# A nanobody against the ICEBs1 excisionase

A methionine at the end of a helix stands out in this site on the ICEBs1 excisionase from Eubacteriales: all three binding loops (CDRs) of the starting nanobody touch it. Around it lie leucines, isoleucines and several charged side chains.

Target sequence: MTGFIRAKEVCELLQCSSAMAYRIIARLNKELESKGYITISGRISKDYLCERMGIKNEQQRGTDSDDQTRHEAD

Starting nanobody: QVQLVESGGGLVQAGDSLRLSCAASGLTHDGYAMGWFRQAPGREREFVASIFLGSGVTYGTDSVKGRFAISRDNAKNTMYLQMNSLKPEDTAVYYCAATDFLGPDGVKDYWGQGTQVTVSS

Modelled complex:
């Protein structure tokens, strides 16, 4: 599942406190806004969080990532 | 200011083990992710493993799954990469990195100078 996650999911991923999760989301959104992206307060792209953790390969996204990433893109 | 110094690299035979160390200084909180990246000649730098300092949770790339393990000591100033069952394709310069998720100017990255690991067949 791709998309935006909230502090609860960040807590599960990083095994951190709720307070830490909110702080991390805020910092990542500040970084994205400085790059010109539109963000949603209290949410962060799961893919972006994983990228900043250094997790960039497709093993975390499941076997259908190629199909879902491309969809039936022509 | 965060500074990272790698050590433990060297020349080994296929099947051998090595433990890399990363001594960190300047850490001011536990909101860092620390990790290892590697770069072989002519290739792009690739992620190997990381640990979130606040919890100790770890992540690793599939190509090293079951062979490499990232850990840290209880003093929280040194991170390790235990590399077992080394293969010639593991030959690379290994870099320690840290990401400060709570920095005052936003998220910030830090890199060590790298340590060479060479695995002969």
């Amino acid at each position: 599942m791709t998309g935006f996650i909230r502090a609860k999911e960040v807590c599960e991923l990083l095994q951190c406190s709720s307070a830490m999760a909110y702080r991390i989301i805020a910092r990542l959104n500040k970084e994205l806004e400085s790059k010109g992206y539109i963000t949603i307060s209290g949410r962060i792209s799961k893919d972006y969080l994983c990228e900043r953790m250094g997790i960039k390969n497709e093993q975390q996204r499941g076997t259908d990532s190629d199909d879902q990433t491309r969809h039936e893109a022509d | 200011q965060v500074q990272l110094v790698e050590s433990g690299g060297g020349l080994v035979q296929a099947g051998d083990s090595l433990r890399l160390s990363c001594a960190a200084s300047g850490l001011t909180h536990d909101g860092y992710a620390m990790g290892w990246f590697r770069q072989a000649p002519g290739r792009e730098r690739e992620f190997v493993a990381s640990i979130f300092l606040g919890s100790g949770v770890t992540y690793g790339t599939d190509s090293v799954k079951g062979r490499f393990a990232i850990s840290r000591d209880n003093a929280k100033n040194t991170m390790y990469l235990q590399m077992n069952s080394l293969k010639p394709e593991d030959t690379a310069v290994y870099y320690c990195a840290a990401t400060d998720f709570l920095g005052p100017d936003g998220v910030k990255d830090y890199w060590g100078q790298g340590t060479q690991v060479t695995v002969s067949s």

Every structure here is computed, and every verdict on binding is drawn from those models rather than measured. Numbering is sequential along each chain, not by an antibody scheme. Each variant makes two substitutions in the incumbent, the best design so far. Substituted residues always belong to the binder, and their contact partners to the target.

## CDR2, CDR3 and the patch around target Met53

Tyr59 hydrogen-bonds to the target's Leu13 backbone and rests against Leu13, Met53 and Ile55, while Leu102 touches Met20 and Arg23. Are glutamate in place of Tyr59 and glycine in place of Leu102 likely to hurt the interaction?

Yes, the predicted harm is large, with no reliable binding pose. Stripping nonpolar surface from two loops at once is the probable cause.

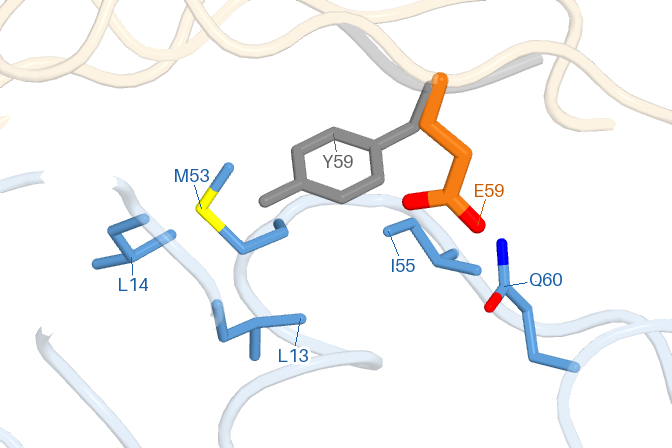
Glutamate (orange) in place of Tyr59 (gray), overlaid on the earlier pose, with target Leu13, Met53 and Ile55 in blue. Throughout, dashed lines are the polar contacts of just the one model drawn; the description keeps to bonds found in a majority of the models.

Phe101 lies against target Ile24, Leu28, Arg52 and Met53, and Val107 against Arg27, Leu28 and Glu31. With glutamate in place of Phe101 and proline in place of Val107, is predicted affinity gained or lost?

Much is lost, and the binder cannot be placed with confidence. A carboxylate probably suits this greasy patch poorly, though neither substitution is tested alone.

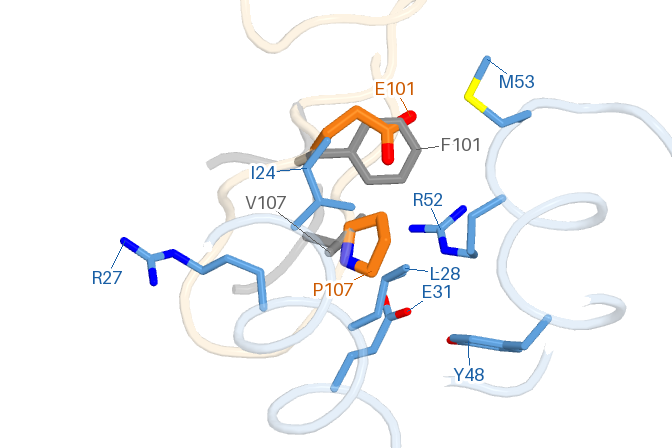
Glutamate at 101 and proline at 107, overlaid on the earlier pose, with target Leu28 and Met53.

Val57 touches target Leu14 and Gln15, and Asp109 forms a salt bridge with Arg52. Are isoleucine in place of Val57 and leucine in place of Asp109 bad news?

Yes, modelled binding suffers badly, and no dependable pose emerges. Leucine cannot pair with arginine's charge, which may explain part of the loss.

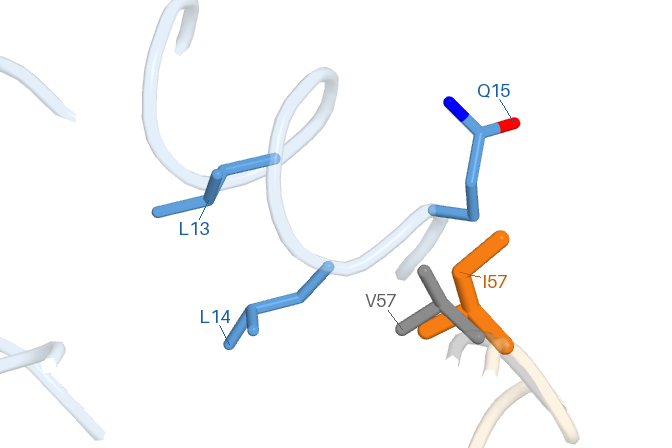
Isoleucine in place of Val57, with target Leu13, Leu14 and Gln15.

Phe101 covers the target's patch around Leu28 and Met53, and Leu102 meets Met20 and Arg23. Would tyrosine in place of Phe101 and isoleucine in place of Leu102 make the binder better?

Probably, yes: predicted binding improves, and this variant becomes the incumbent. Tyr101 touches target Leu28, Arg52 and Met53 and hydrogen-bonds to the Arg52 backbone. Ile102 keeps leucine's partners, while its backbone bonds to Arg23 and Arg27. The pose shifts, giving binder Asp62 a salt bridge to Lys56, though binder Ala33 and Tyr59 leave Met53 and binder Phe47 leaves Ile55. The gain plausibly comes from adding polar bonds while retaining an aromatic ring.

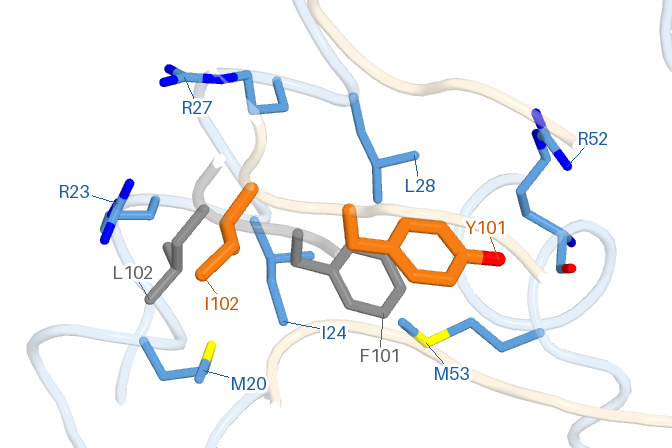
Tyrosine at 101 and isoleucine at 102, with target Arg23, Arg27, Arg52 and Met53.

## The rim near target Gln15 and Met20

Gly31 in CDR1 only grazes target Met20, as Pro104 does Arg27. Is a variant with alanine in place of Gly31 and glycine in place of Pro104 an improvement?

No, it is a long step backward in the prediction, with no settled pose. Such faint contacts do not explain the result.

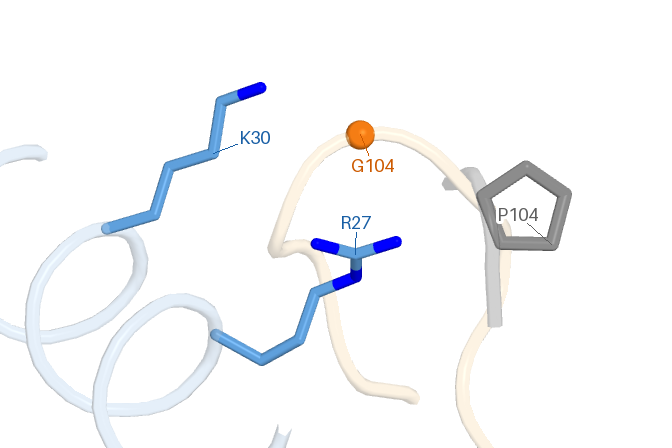
Glycine in place of Pro104, overlaid on the earlier pose, with target Arg27 and Lys30.

Ser55 hydrogen-bonds to the target's Leu14 backbone and touches Gln15, while Gly31 skims Met20. Are aspartate in place of Gly31 and tryptophan in place of Ser55 likely to hurt?

Yes, they are predicted to hurt severely, leaving the pose uncertain. Tryptophan lacks serine's hydroxyl and may be too bulky so near the target's backbone.

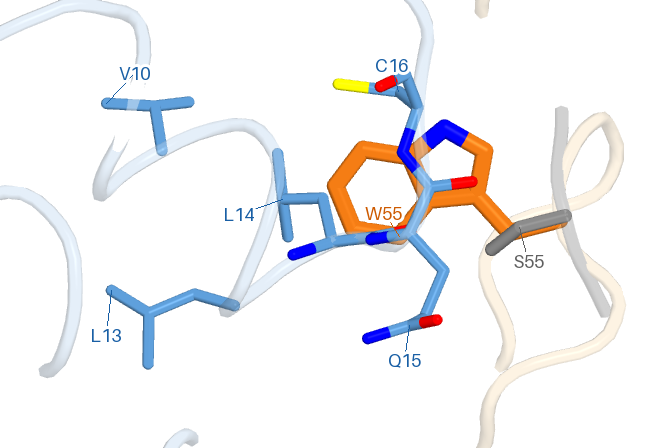
Tryptophan in place of Ser55, overlaid on the earlier pose, with target Leu14 and Gln15.

## The helix carrying target Arg27

Val57 now rests on target Gln15, and Val107 on Arg27, Leu28 and Glu31. Do threonine in place of Val57 and isoleucine in place of Val107 raise or lower computed affinity?

They lower it sharply, and no convincing complex is found. Both changes are modest, and the contacts offer no clear explanation.

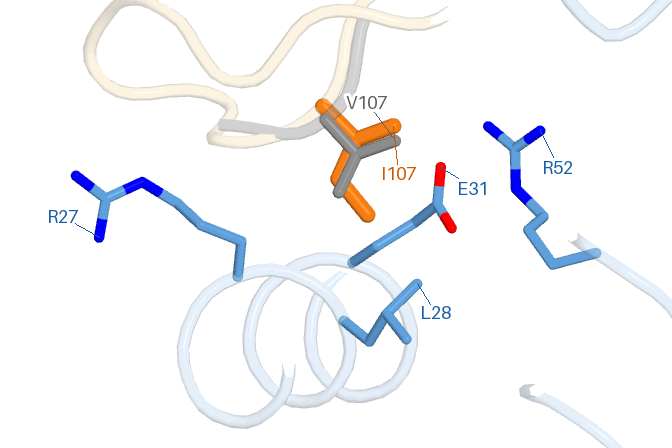
Isoleucine in place of Val107, overlaid on the earlier pose, with target Arg27, Leu28 and Glu31.

The backbone of Gly103 bonds to target Arg27, and Val107 leans on the same helix. Do tryptophan in place of Gly103 and phenylalanine in place of Val107 spell trouble?

Yes, predicted binding suffers greatly, with no trustworthy pose. Two large rings may crowd a loop that runs close to the helix.

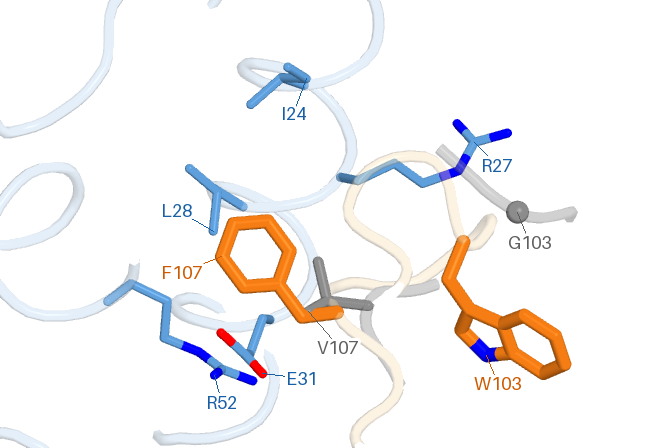
Tryptophan at 103 and phenylalanine at 107, overlaid on the earlier pose, with target Arg27, Leu28 and Glu31.

Tyr101 touches target Leu28, Arg52 and Met53 and bonds to the Arg52 backbone, while Pro104 brushes Arg27. Would tryptophan in place of each make a better binder?

Probably not; it looks far worse in the model, which cannot place it reliably. The double ring may be too large at 101, although the change at 104 could also contribute.

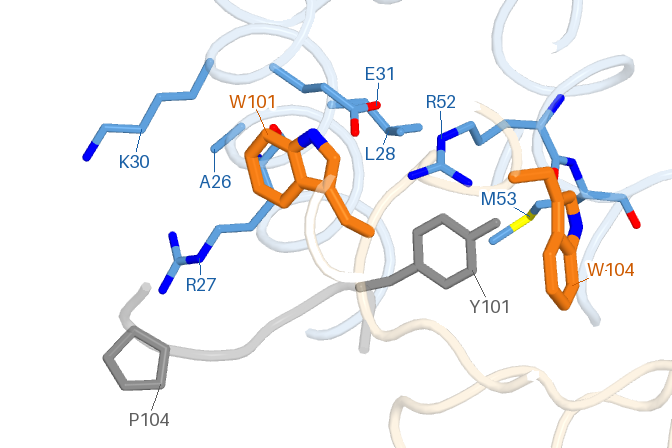
Tryptophans at 101 and 104, overlaid on the earlier pose, with target Arg27, Lys30, Arg52 and Met53.

Gly103 holds target Arg27 through its backbone, and Val107 contacts Arg27, Leu28 and Glu31. Do alanine in place of Gly103 and proline in place of Val107 improve on the incumbent?

Yes, this is a predicted improvement, and both are carried forward. Each keeps its predecessor's contacts. Target Lys30 gains a hydrogen bond to the binder's Pro104 backbone and a salt bridge to its Asp105, while binder Phe52 loses Met20 and binder Ile102 loses its bond to Arg23. Alanine and proline restrict backbone motion, so they may steady CDR3 along the helix. Proline's presence here also suggests that its earlier failure owed more to the accompanying glutamate at 101.

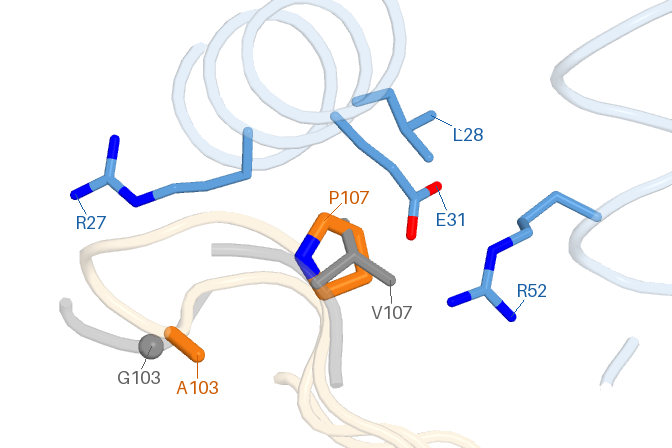
Alanine at 103 and proline at 107, with target Arg27, Leu28 and Glu31.

## The surface from target Leu14 to Met53

Gly31 still scarcely reaches target Met20, and Ser55 bonds to the Leu14 backbone beside Gln15. Are arginine in place of Gly31 and alanine in place of Ser55 likely to harm the interaction?

Yes, the expected damage is heavy, and no clear pose remains. Alanine removes the hydrogen-bonding hydroxyl, and arginine may be unwelcome near the target's positive Arg23.

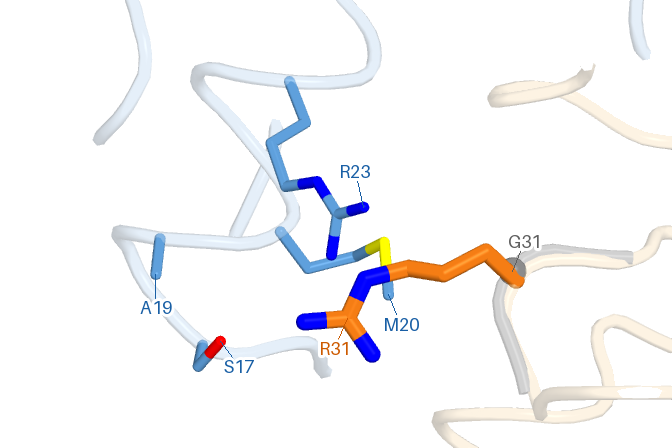
Arginine in place of Gly31, overlaid on the earlier pose, with target Met20 and Arg23.

Ser55 engages target Leu14 and Gln15, while Tyr101 sits among Ile24, Leu28, Arg52 and Met53. With histidine in place of Ser55 and valine in place of Tyr101, does modelled affinity rise or fall?

It falls steeply, without a credible pose. Valine probably cannot fill the ring's space, and histidine may not reproduce serine's close bond.

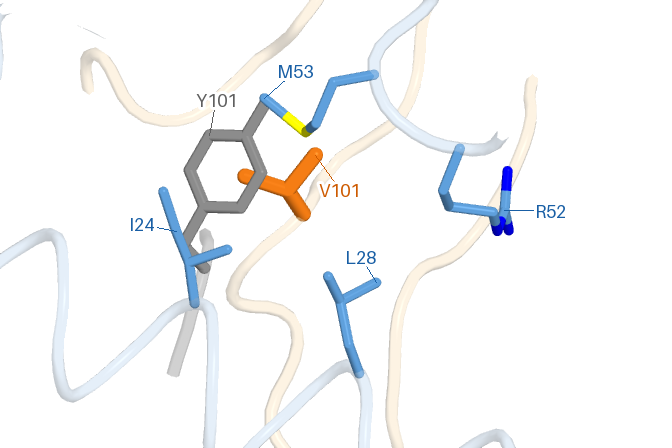
Valine in place of Tyr101, with target Ile24, Leu28, Arg52 and Met53.

Tyr59 bonds to the target's Leu13 backbone and touches Ile55, and the backbone of Pro104 bonds to Lys30. Are tryptophan in place of Tyr59 and glutamate in place of Pro104 bad news?

No, good news: predicted binding rises, and this variant takes over as incumbent. Trp59 spreads across target Leu14, Met53, Gly54 and Ile55 and hydrogen-bonds to the Met53 backbone, which binder Ser50 releases. Binder Phe52 trades Met53 for Met20, and Glu104 keeps the backbone bond to Lys30. The indole's broader coverage of nonpolar surface is a plausible reason, but glutamate may share the credit.

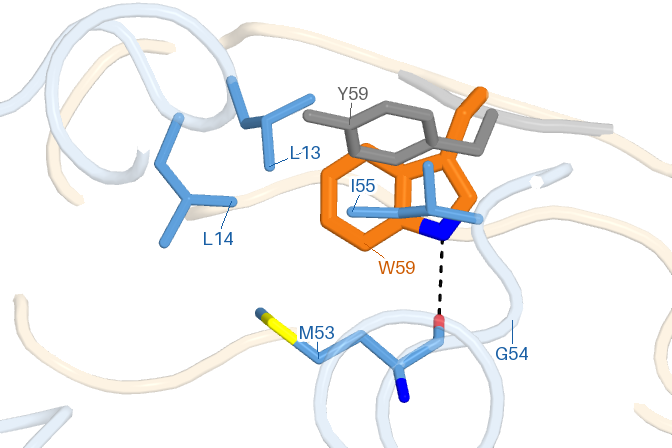
Tryptophan in place of Tyr59, with target Leu14, Met53, Gly54 and Ile55.

## Target Arg52 and the polar edges

Thr99 lightly brushes target Arg52, while Tyr101 bonds to that residue's backbone and covers Ile24, Leu28 and Met53. Would glutamine in place of Thr99 and arginine in place of Tyr101 help?

Probably not; the prediction is far worse and gives no firm pose. A positive charge among nonpolar residues, next to the target's own arginine, is likely costly.

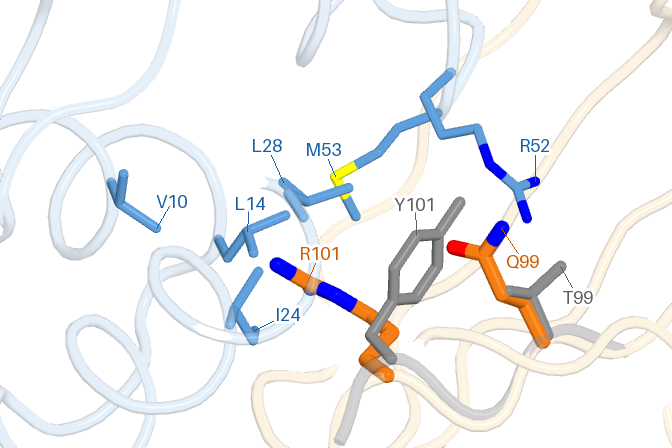
Glutamine at 99 and arginine at 101, overlaid on the earlier pose, with target Leu28, Arg52 and Met53.

Tyr101 occupies the patch by target Met53, and Pro107 lies along Arg27, Leu28 and Glu31. Is a variant with histidine in place of Tyr101 and alanine in place of Pro107 an advance?

No, it is a major computed setback, with the binder's position unresolved. Both side chains shrink, which may leave target Leu28 poorly covered.

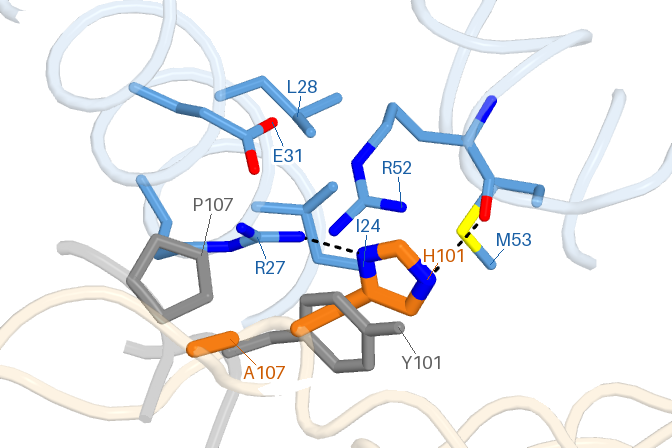
Histidine at 101 and alanine at 107, with target Arg27, Leu28 and Met53.

Trp59 spans target Leu14, Met53, Gly54 and Ile55 and bonds to the Met53 backbone, while Asp109 pairs with Arg52. Are isoleucine in place of Trp59 and glycine in place of Asp109 likely to hurt?

Yes, predicted binding is far weaker, and the pose shifts. Ile59 retains Leu14, Met53 and Ile55 but loses Gly54 and the hydrogen bond, and Gly109 finds no lasting partner. Binder Asp62 also parts from Lys56, and binder Phe52 from Met20. The broken salt bridges probably compound the loss of the ring.

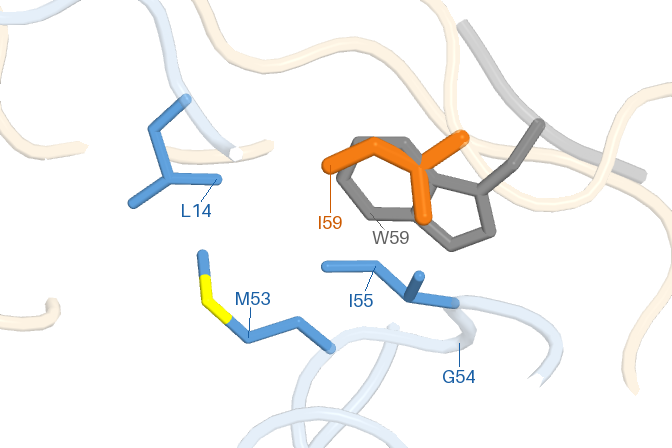
Isoleucine in place of Trp59, with the old binder overlaid on the new pose beside target Leu14, Met53, Gly54 and Ile55.

Tyr101 bonds to the target's Arg52 backbone from the nonpolar patch, and Asp105 forms a salt bridge with Lys30. With phenylalanine in place of Tyr101 and serine in place of Asp105, is expected affinity gained or lost?

A great deal is lost. Phe101 touches target Ile24, Leu28, Arg52 and Met53 without the hydrogen bond, and Ser105 hardly reaches Lys30. The binder's Ala33, Ser50 and Phe52 return to Met53, but its Trp59 loses the bond there, its Phe52 leaves Met20 and its Val57 leaves Leu14. Since the ring's packing survives, the missing polar links are the likelier cause.

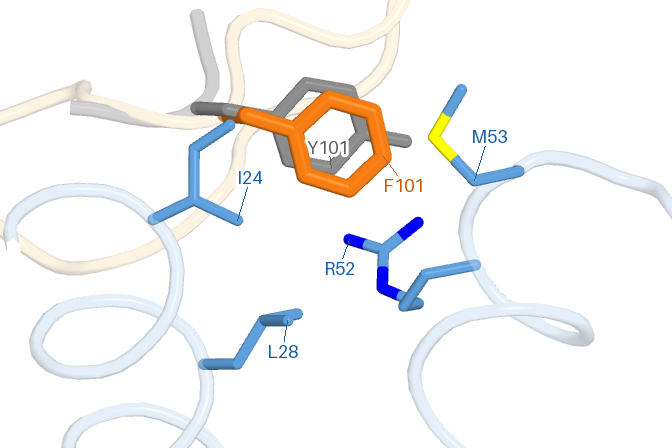
Phenylalanine in place of Tyr101, with target Ile24, Leu28, Arg52 and Met53.

Ser55 bonds to the target's Leu14 backbone and touches Gln15, while Thr99 just reaches Arg52. Are alanine in place of Ser55 and lysine in place of Thr99 bad news?

Yes, computed binding drops sharply, and no reliable pose is found. The missing hydroxyl, repulsion between lysine and target Arg52, or both could be responsible.

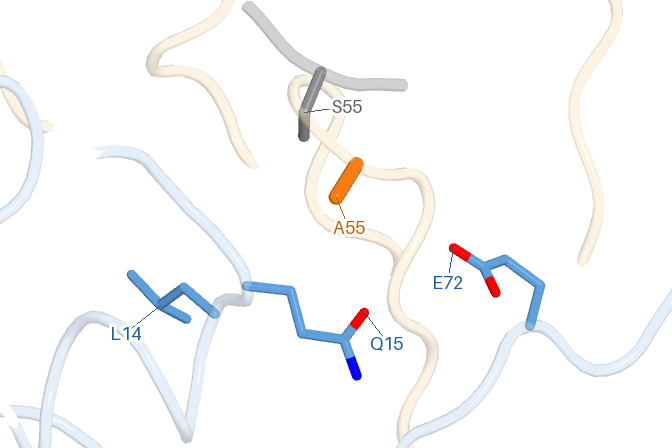
Alanine in place of Ser55, with target Leu14 and Gln15.

## The whole interface

The best design carries Trp59, Tyr101, Ile102, Ala103, Glu104 and Pro107. It is predicted to bind far better than the starting nanobody, and its interface is modelled with confidence.

Final sequence: QVQLVESGGGLVQAGDSLRLSCAASGLTHDGYAMGWFRQAPGREREFVASIFLGSGVTWGTDSVKGRFAISRDNAKNTMYLQMNSLKPEDTAVYYCAATDYIAEDGPKDYWGQGTQVTVSS

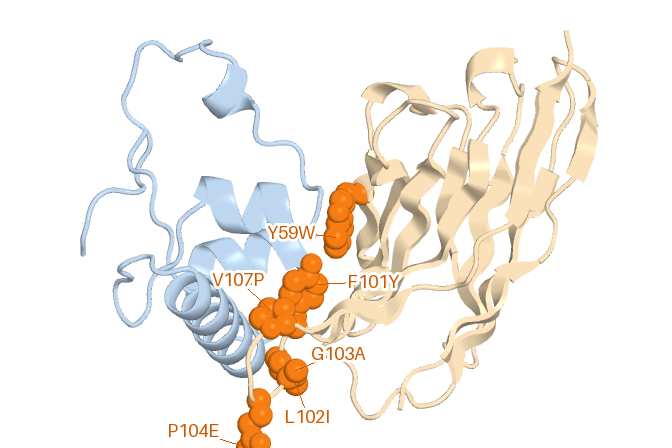
The final complex, with the target pale blue, the binder pale orange and side chains that differ from the start as orange spheres.

The predictions favor two aromatic binder residues that cover the nonpolar surface around target Met53 while hydrogen-bonding to the target's backbone: tryptophan at 59 and tyrosine at 101. Binder Phe52 and Ile102 extend that cover over target Met20 and Ile24. Along the helix bearing target Arg27, they favor compact residues, Ala103 and Pro107, with the CDR3 backbone bonding to Arg27 and Lys30. At the edges they favor acidic binder residues facing the target's basic ones, pairing Asp62 with Lys56, Asp105 with Lys30 and Asp109 with Arg52, plus a small hydroxyl at 55 for the target's Leu14 backbone.

Because substitutions come in pairs, cautions about single positions are tentative. The models disfavor variants that put a charged, smaller or bulkier residue at 101, put large rings at 103 and 107, remove the salt bridges or replace Ser55. Every variant that alters binder Gly31, Val57 or Thr99 also fares much worse, so the predictions favor leaving those positions alone, however modest their contacts look.